# Reshaping a nanobody against a helix-turn-helix protein

Our starting design was a nanobody with no well-defined way of sitting on its target, a helix-turn-helix protein from Paracoccaceae, possibly a single domain of it.

Target: MIEYLDLTDATFEELCAHFGYTPKGRPVSTKEAASMADVHPMTFEAYRARGEGPRFFQPPGTRRIWYAEVDVLRWLASGSKLNTSEAAA

Starting nanobody: QVQLQESGGGLVQAGGSLRLSCAASGNTDSILEMGWYRQAPGKEREFVASIFWGGDADYADSVKGRFTISRDNAKNTVYLQMNSLKPEDTAVYYCAVWPSSGYGYGTNLGYWGQGTQVTVSS

Here is the predicted structure of the unmutated complex.
Amino acid sequence: MIEYLDLTDATFEELCAHFGYTPKGRPVSTKEAASMADVHPMTFEAYRARGEGPRFFQPPGTRRIWYAEVDVLRWLASGSKLNTSEAAA
Amino acid sequence: QVQLQESGGGLVQAGGSLRLSCAASGNTDSILEMGWYRQAPGKEREFVASIFWGGDADYADSVKGRFTISRDNAKNTVYLQMNSLKPEDTAVYYCAVWPSSGYGYGTNLGYWGQGTQVTVSS
């Protein structure tokens, strides 16, 4: 049983299993990353603006943001505080 | 691994037009973004234009209205139609692509071509 786990060193496969996530095999957009975190895209963008979200990649000079699937899952696993009050707002 | 070959550069008079092409080969499955960058002597490389797999394009302010980016996904080729060229557009133009298969934490997501010279004479 692994409900009480330290996910700090979890592999991508272990993270996918923990969160019930099926890998797409490609980077994900802000909208897709927000869906993985079960928040609105605007909330997820606010996290990014404050430096609180997962690492992201942006092709130089563009407005396009990509996230690695593993970085989103690790960010969720890191104990990032998705307050239920914020989700309800 | 992706290999990129730019073509279509050359010498052109101010006000003229050129069309750049960049063909991607090798392990080219699912190229998500393709783009063009340029570097003039003594300056840093700068963004020119990029286009998403679905066709959504982005442009540097300095080229909006004059340059048009397009792509042919079947040929894994990106094009840059450059109209109303100015001497300030003189630079080496580099193709860059970001395939989904190369994505991962700490990896280089993009591949870069060797460049093609564009020279705009007054």

All structures and effects came from computation, not from experiment. Each design was compared with the template, the best design up to that point. Numbering runs sequentially along each chain, and substitutions always refer to the nanobody.

## 1. D58E

We began in CDR2, where D58E was predicted to improve binding. A defined complex appeared, with Glu58 lying against target Thr62 and Arg63 and hydrogen bonding to the Arg63 backbone. Glutamate's extra methylene probably supplied the reach. This became the template.

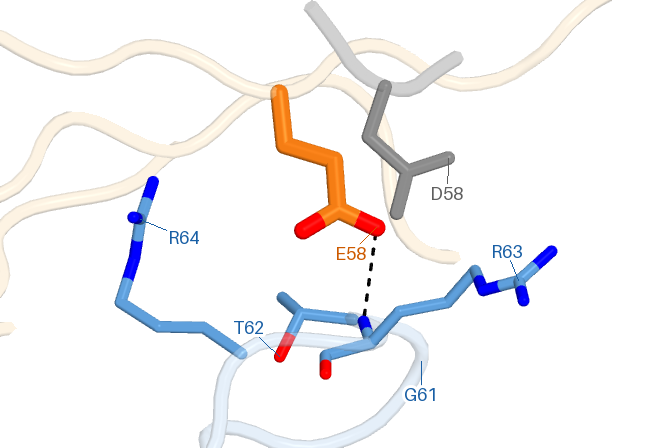
D58E beside target Thr62, Arg63 and Arg64, with the old side chain gray, the new one orange and the target blue. Throughout, dashed lines are the polar contacts of just the one model drawn; some don't hold up in repeat predictions, and the text doesn't count them.

## 2. L109V

In CDR3, L109V was predicted to be neutral. Neither side chain kept in touch with the target, and although nearby Asn108 gained contact with target Phe57, the template stayed.

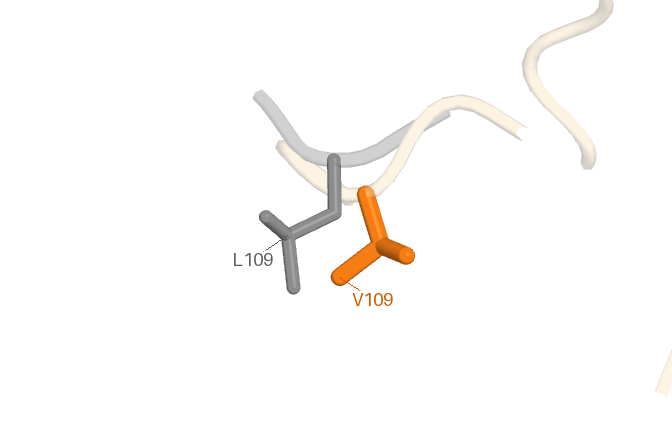
L109V, with no target residue close enough to draw.

## 3. L32I, F52L and N108W

These substitutions, one per CDR, left predicted binding essentially unchanged. The nanobody shifted, and Trp108 spread over target Pro27, Phe57, Trp66, Tyr67 and Ala68, where asparagine had made only glancing contact. But Ile32 lost target Phe57, and Leu52 lost Pro27. Gains and losses may have cancelled, and none was kept.

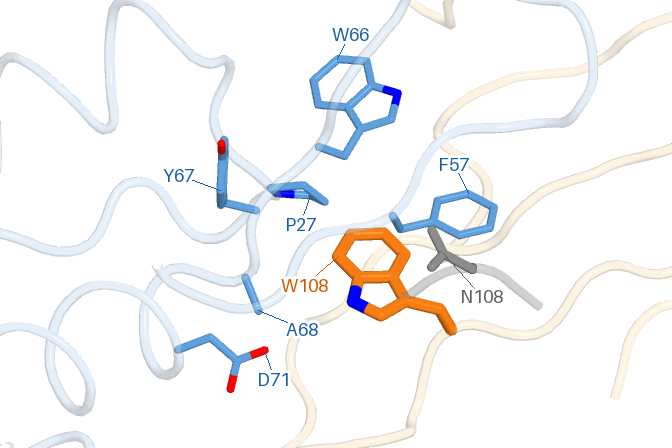
N108W among target Pro27, Phe57, Trp66, Tyr67 and Ala68.

## 4. Y103W

Predicted binding was weaker with Y103W in CDR3. Tyr103 had only grazed target Arg55, yet tryptophan left no reliable binding mode. So faint a contact does not explain the loss.

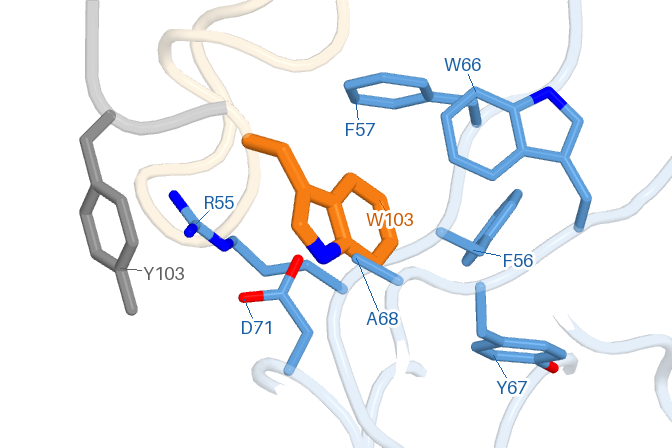
Y103W overlaid on the template complex, near target Arg55, Phe56 and Phe57.

## 5. F52L

On its own, F52L was predicted to be neutral. Leucine retained target Arg64 and Trp66 but lost Pro27. Meanwhile, nanobody Glu33 gained a hydrogen bond to Trp66, and Ser50 and Glu58 made polar contacts with Arg64. The ring seemed dispensable, though the template stood.

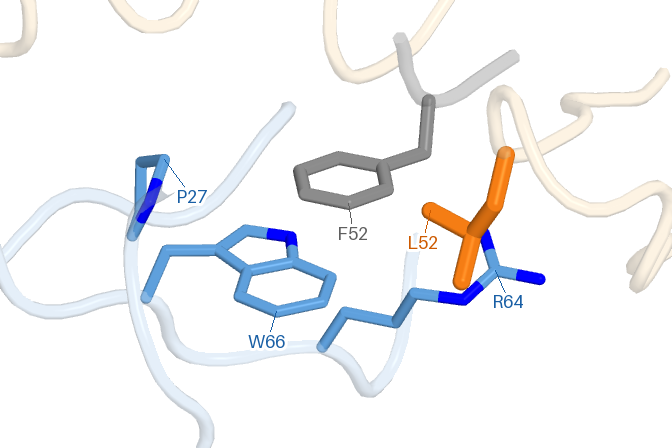
F52L with target Pro27, Arg64 and Trp66.

## 6. E58Y and G106M

Pairing E58Y with G106M in CDR3 was predicted to impair binding severely. The defined complex disappeared, and with it the hold of Glu58 on target Thr62 and Arg63. Gly106 had only brushed target Phe57. Both substitutions added bulk, and either could have been responsible.

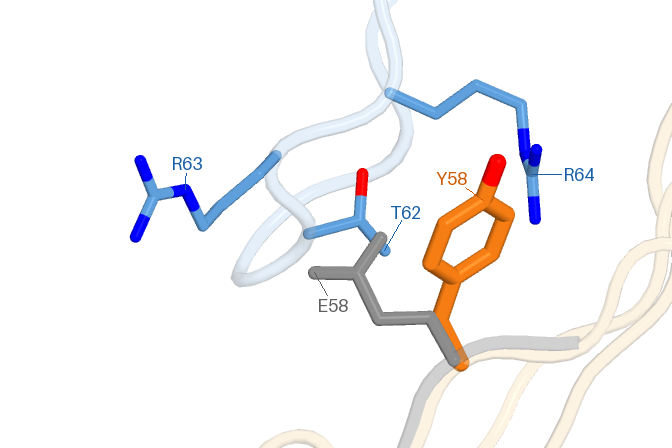
E58Y overlaid on the template complex, beside target Thr62, Arg63 and Arg64.

## 7. S50D, F52Q and T107F

This trio was predicted to be deleterious. Ser50 had lightly touched target Thr62 and Arg64, Phe52 had covered Pro27, Arg64 and Trp66, and Thr107 had skimmed Phe57. Now no convincing complex formed. Burying a charge at position 50 may have been costly, but that was never tested separately.

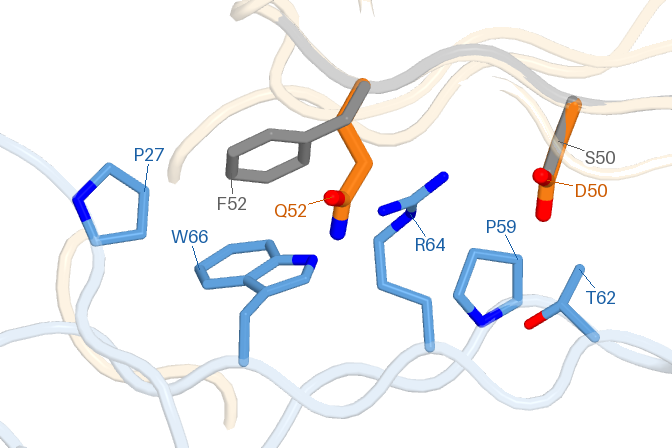
S50D and F52Q overlaid on the template complex, near target Pro59, Thr62, Arg64 and Trp66.

## 8. S50L and F52N

Together in CDR2, S50L and F52N were predicted to be beneficial. Leu50 nestled against target Pro59, Thr62 and Arg64, while Asn52 retained only Arg64. Nanobody Glu33 gained a hydrogen bond to target Trp66, and Glu58 a salt bridge to Arg64. Those bonds had also appeared with the neutral F52L, so the leucine packing at position 50 plausibly mattered, although it was not isolated. Both substitutions entered the template.

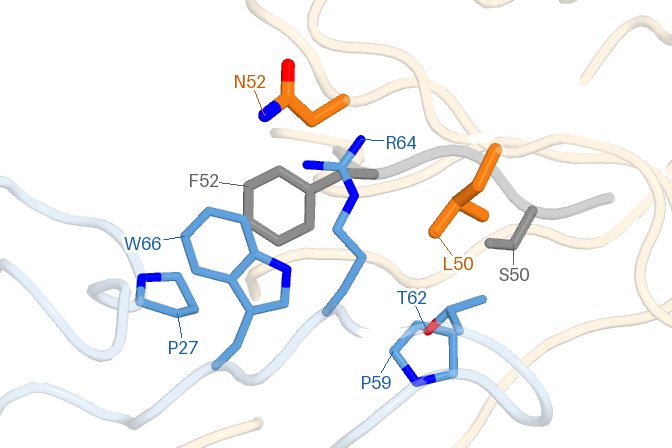
S50L and F52N with target Pro27, Pro59, Thr62, Arg64 and Trp66.

## 9. E33I, S101G and L109V

Combining these CDR1 and CDR3 substitutions weakened predicted binding. Glu33 had formed a salt bridge with target Arg64 and a hydrogen bond with Trp66. Isoleucine could make neither, and instead leaned on Phe57 and Trp66. As the nanobody shifted, Val109 reached target Pro60 and Gly101 grazed Arg55, but Leu50 and Asp56 lost contacts with Arg64.

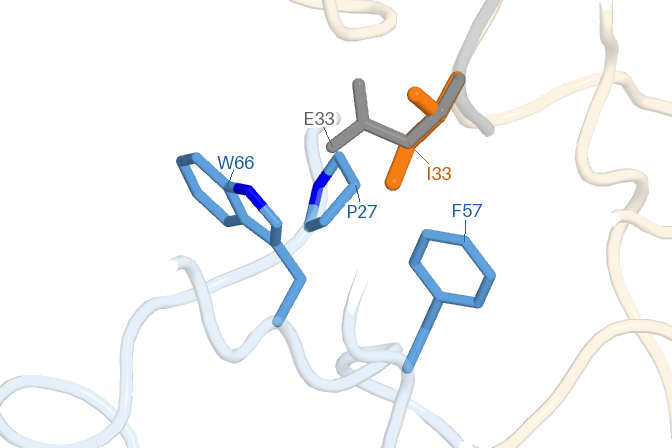
E33I with target Pro27, Phe57 and Trp66.

## 10. E33I

By itself, E33I was predicted to impair binding. Isoleucine again traded glutamate's polar bonds for contact with target Phe57 and Trp66, and the nanobody moved, pulling its Leu32 off target Pro27 and Trp66. In this template, nonpolar packing apparently could not repay those losses.

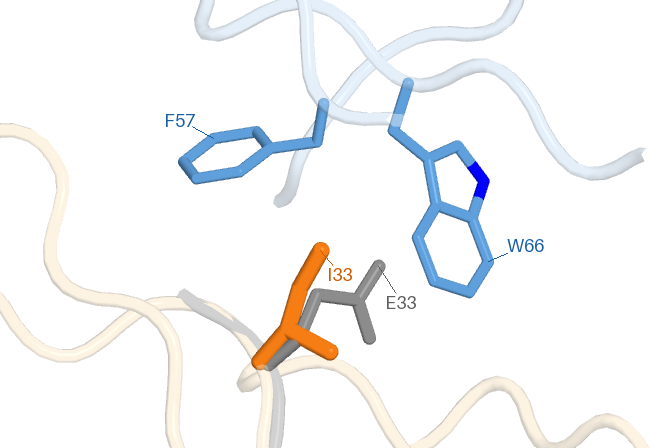
E33I against target Phe57 and Trp66.

## 11. E58W

Predicted binding was far weaker with E58W. Glutamate had lain along target Thr62 and Arg63, bonded to the Arg63 backbone and paired with Arg64. With tryptophan, no dependable complex remained. Alongside the aspartate and tyrosine results, this suggested that the loop suited a long, slender, acidic side chain.

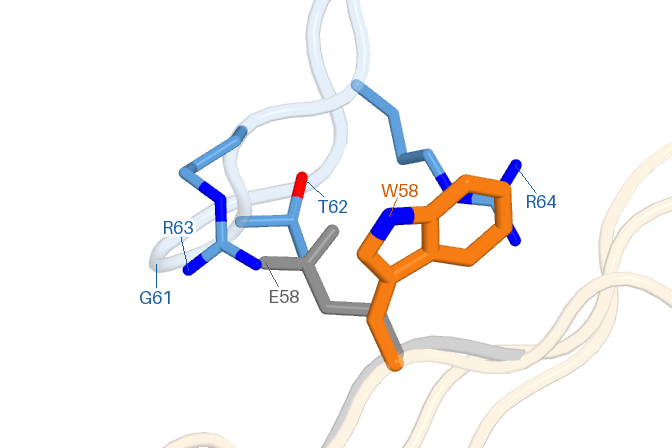
E58W overlaid on the template complex, beside target Thr62, Arg63 and Arg64.

## 12. L109V

On the current template, L109V was predicted to be neutral. Neither leucine nor valine made a lasting contact with the target, so the template was unchanged.

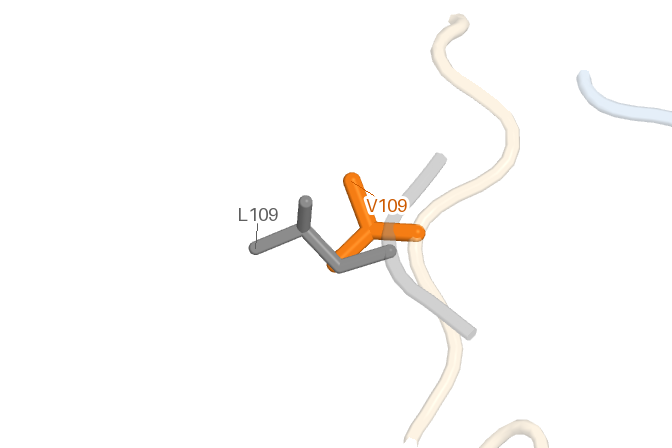
L109V, with no target residue within drawing range.

## 13. E33I, P99V and S101G

This combination was predicted to improve binding. Ile33 gave up glutamate's bonds and rested on target Trp66. Val99 and Gly101, replacing residues with no steady contact, just reached target Phe57 and Arg55, respectively. The nanobody repositioned, bringing its Leu32 onto target Ala68, Asn52 onto Pro27 and Tyr105 onto Phe56.

Why did isoleucine fare differently from designs 9 and 10? Removing Pro99 may have freed the CDR3 backbone to settle better, though P99V was never tried alone. All three substitutions joined the template.

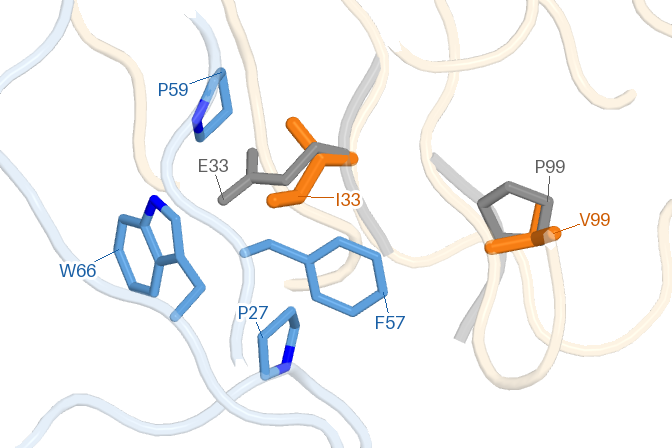
E33I and P99V with target Pro27, Phe57, Pro59 and Trp66.

## 14. I33D

I33D was predicted to be strongly deleterious. Isoleucine had rested on target Trp66, whereas aspartate left no credible complex. Glutamate had served here earlier, so aspartate was perhaps too short to reach target Arg64, or the new arrangement had no place for a charge.

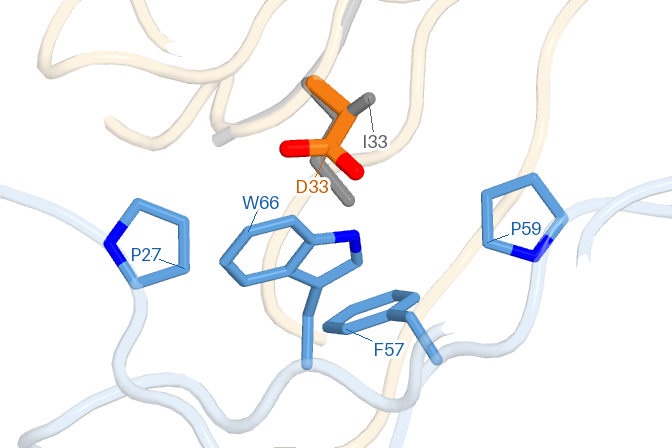
I33D overlaid on the template complex, near target Phe57 and Trp66.

## 15. D56Y and Y105L

With D56Y in CDR2 and Y105L in CDR3, predicted binding was weaker. Tyr56 replaced a salt bridge to target Arg64 with a hydrogen bond and packing on Arg64 and Trp66. Tyr105 had hydrogen bonded to target Arg55 and Asp71 and lain against Phe56 and Phe57. Leucine, lacking both ring and hydroxyl, hardly reached Arg55. Nanobody Gly106 also lost its backbone bond to Phe56. Either substitution could have contributed.

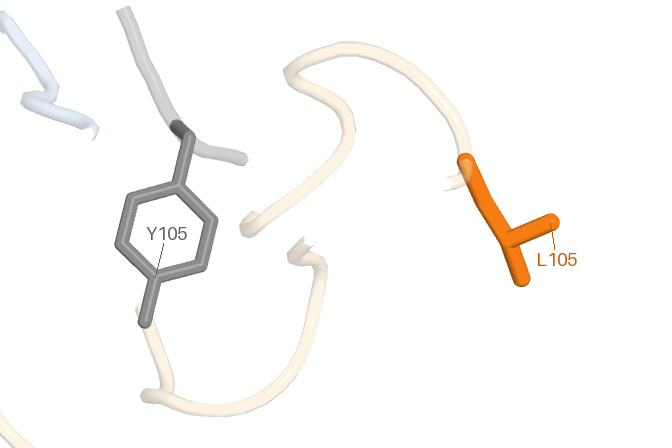
Y105L, with no target residue near enough to show.

## 16. G106F

G106F was predicted to impair binding greatly. Glycine had formed backbone-to-backbone hydrogen bonds with target Phe56 and Gln58. Phenylalanine instead contacted Pro27, Phe57 and Trp66, and the nanobody shifted, its Leu32 and Ile33 losing contacts. Such close backbone pairing probably left no room for a large side chain, which would also fit design 6.

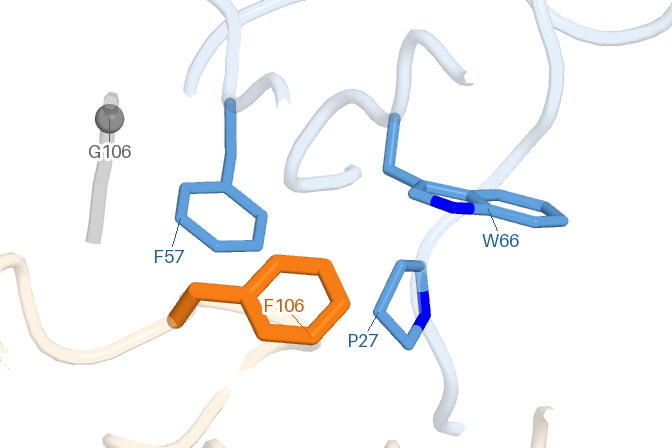
G106F with target Pro27, Phe57 and Trp66.

## 17. D56Y and S100I

Predicted binding fell sharply with D56Y and S100I, and no defined complex survived. Asp56 had paired with target Arg64, while Ser100 in CDR3 had sat at the edge of target Phe57, Ala68, Val70 and Asp71. Since design 15 still docked with Tyr56, crowding by isoleucine was a plausible additional cause.

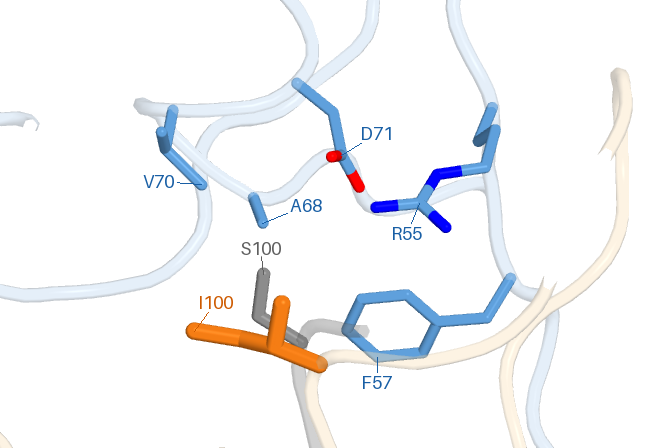
S100I near target Arg55, Phe57, Ala68, Val70 and Asp71.

## 18. L109V

On this template, L109V was predicted to be beneficial. Unlike in designs 2 and 12, position 109 now rested on target Pro60. Both side chains made that contact, so the contacts did not explain the gain, though the more compact valine may have fitted better. We kept it.

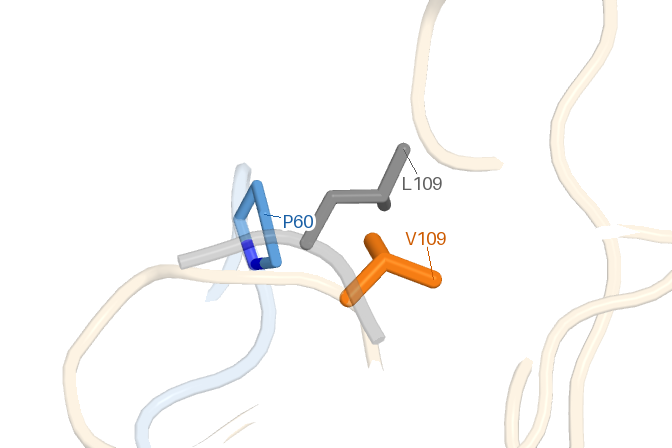
L109V against target Pro60.

## What this target wants

Design 18 was the best overall, carrying E33I, S50L, F52N, D58E, P99V, S101G and L109V. It had a confidently modelled interface and far stronger predicted binding than the start.

Final nanobody: QVQLQESGGGLVQAGGSLRLSCAASGNTDSILIMGWYRQAPGKEREFVALINWGGDAEYADSVKGRFTISRDNAKNTVYLQMNSLKPEDTAVYYCAVWVSGGYGYGTNVGYWGQGTQVTVSS

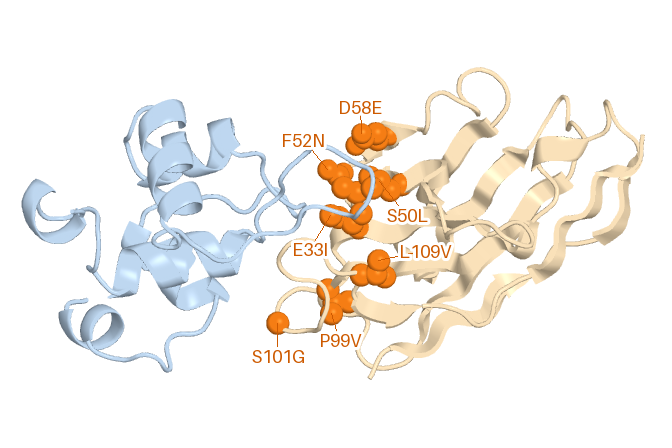
The final complex, with the target pale blue, the nanobody pale orange and the substituted side chains as orange spheres.

The predictions favored a binder that followed the target's loop from Arg55 to Trp66. In CDR3, they favored Tyr105, whose ring and polar groups engaged target Arg55, Phe56, Phe57 and Asp71, and Gly106 for close backbone pairing. In CDR2, they favored acidic side chains near target Arg63 and Arg64: glutamate at 58 and, less certainly, aspartate at 56.

Nonpolar packing supplied much of the rest, with nanobody Leu50 and Trp98 on target Pro59, Val109 on Pro60, and Leu32 on Pro27 and Phe57. Framework Tyr37 and Phe47 cradled the turn from target Pro60 to Thr62. Isoleucine at 33, against target Trp66, was favored only in the company of Val99 and Gly101.

The predictions disfavored aromatics at 58 and 106, tryptophan at 103 and aspartate at 33. A larger side chain was no advantage in itself, and a substitution's value could change with how the whole nanobody sat.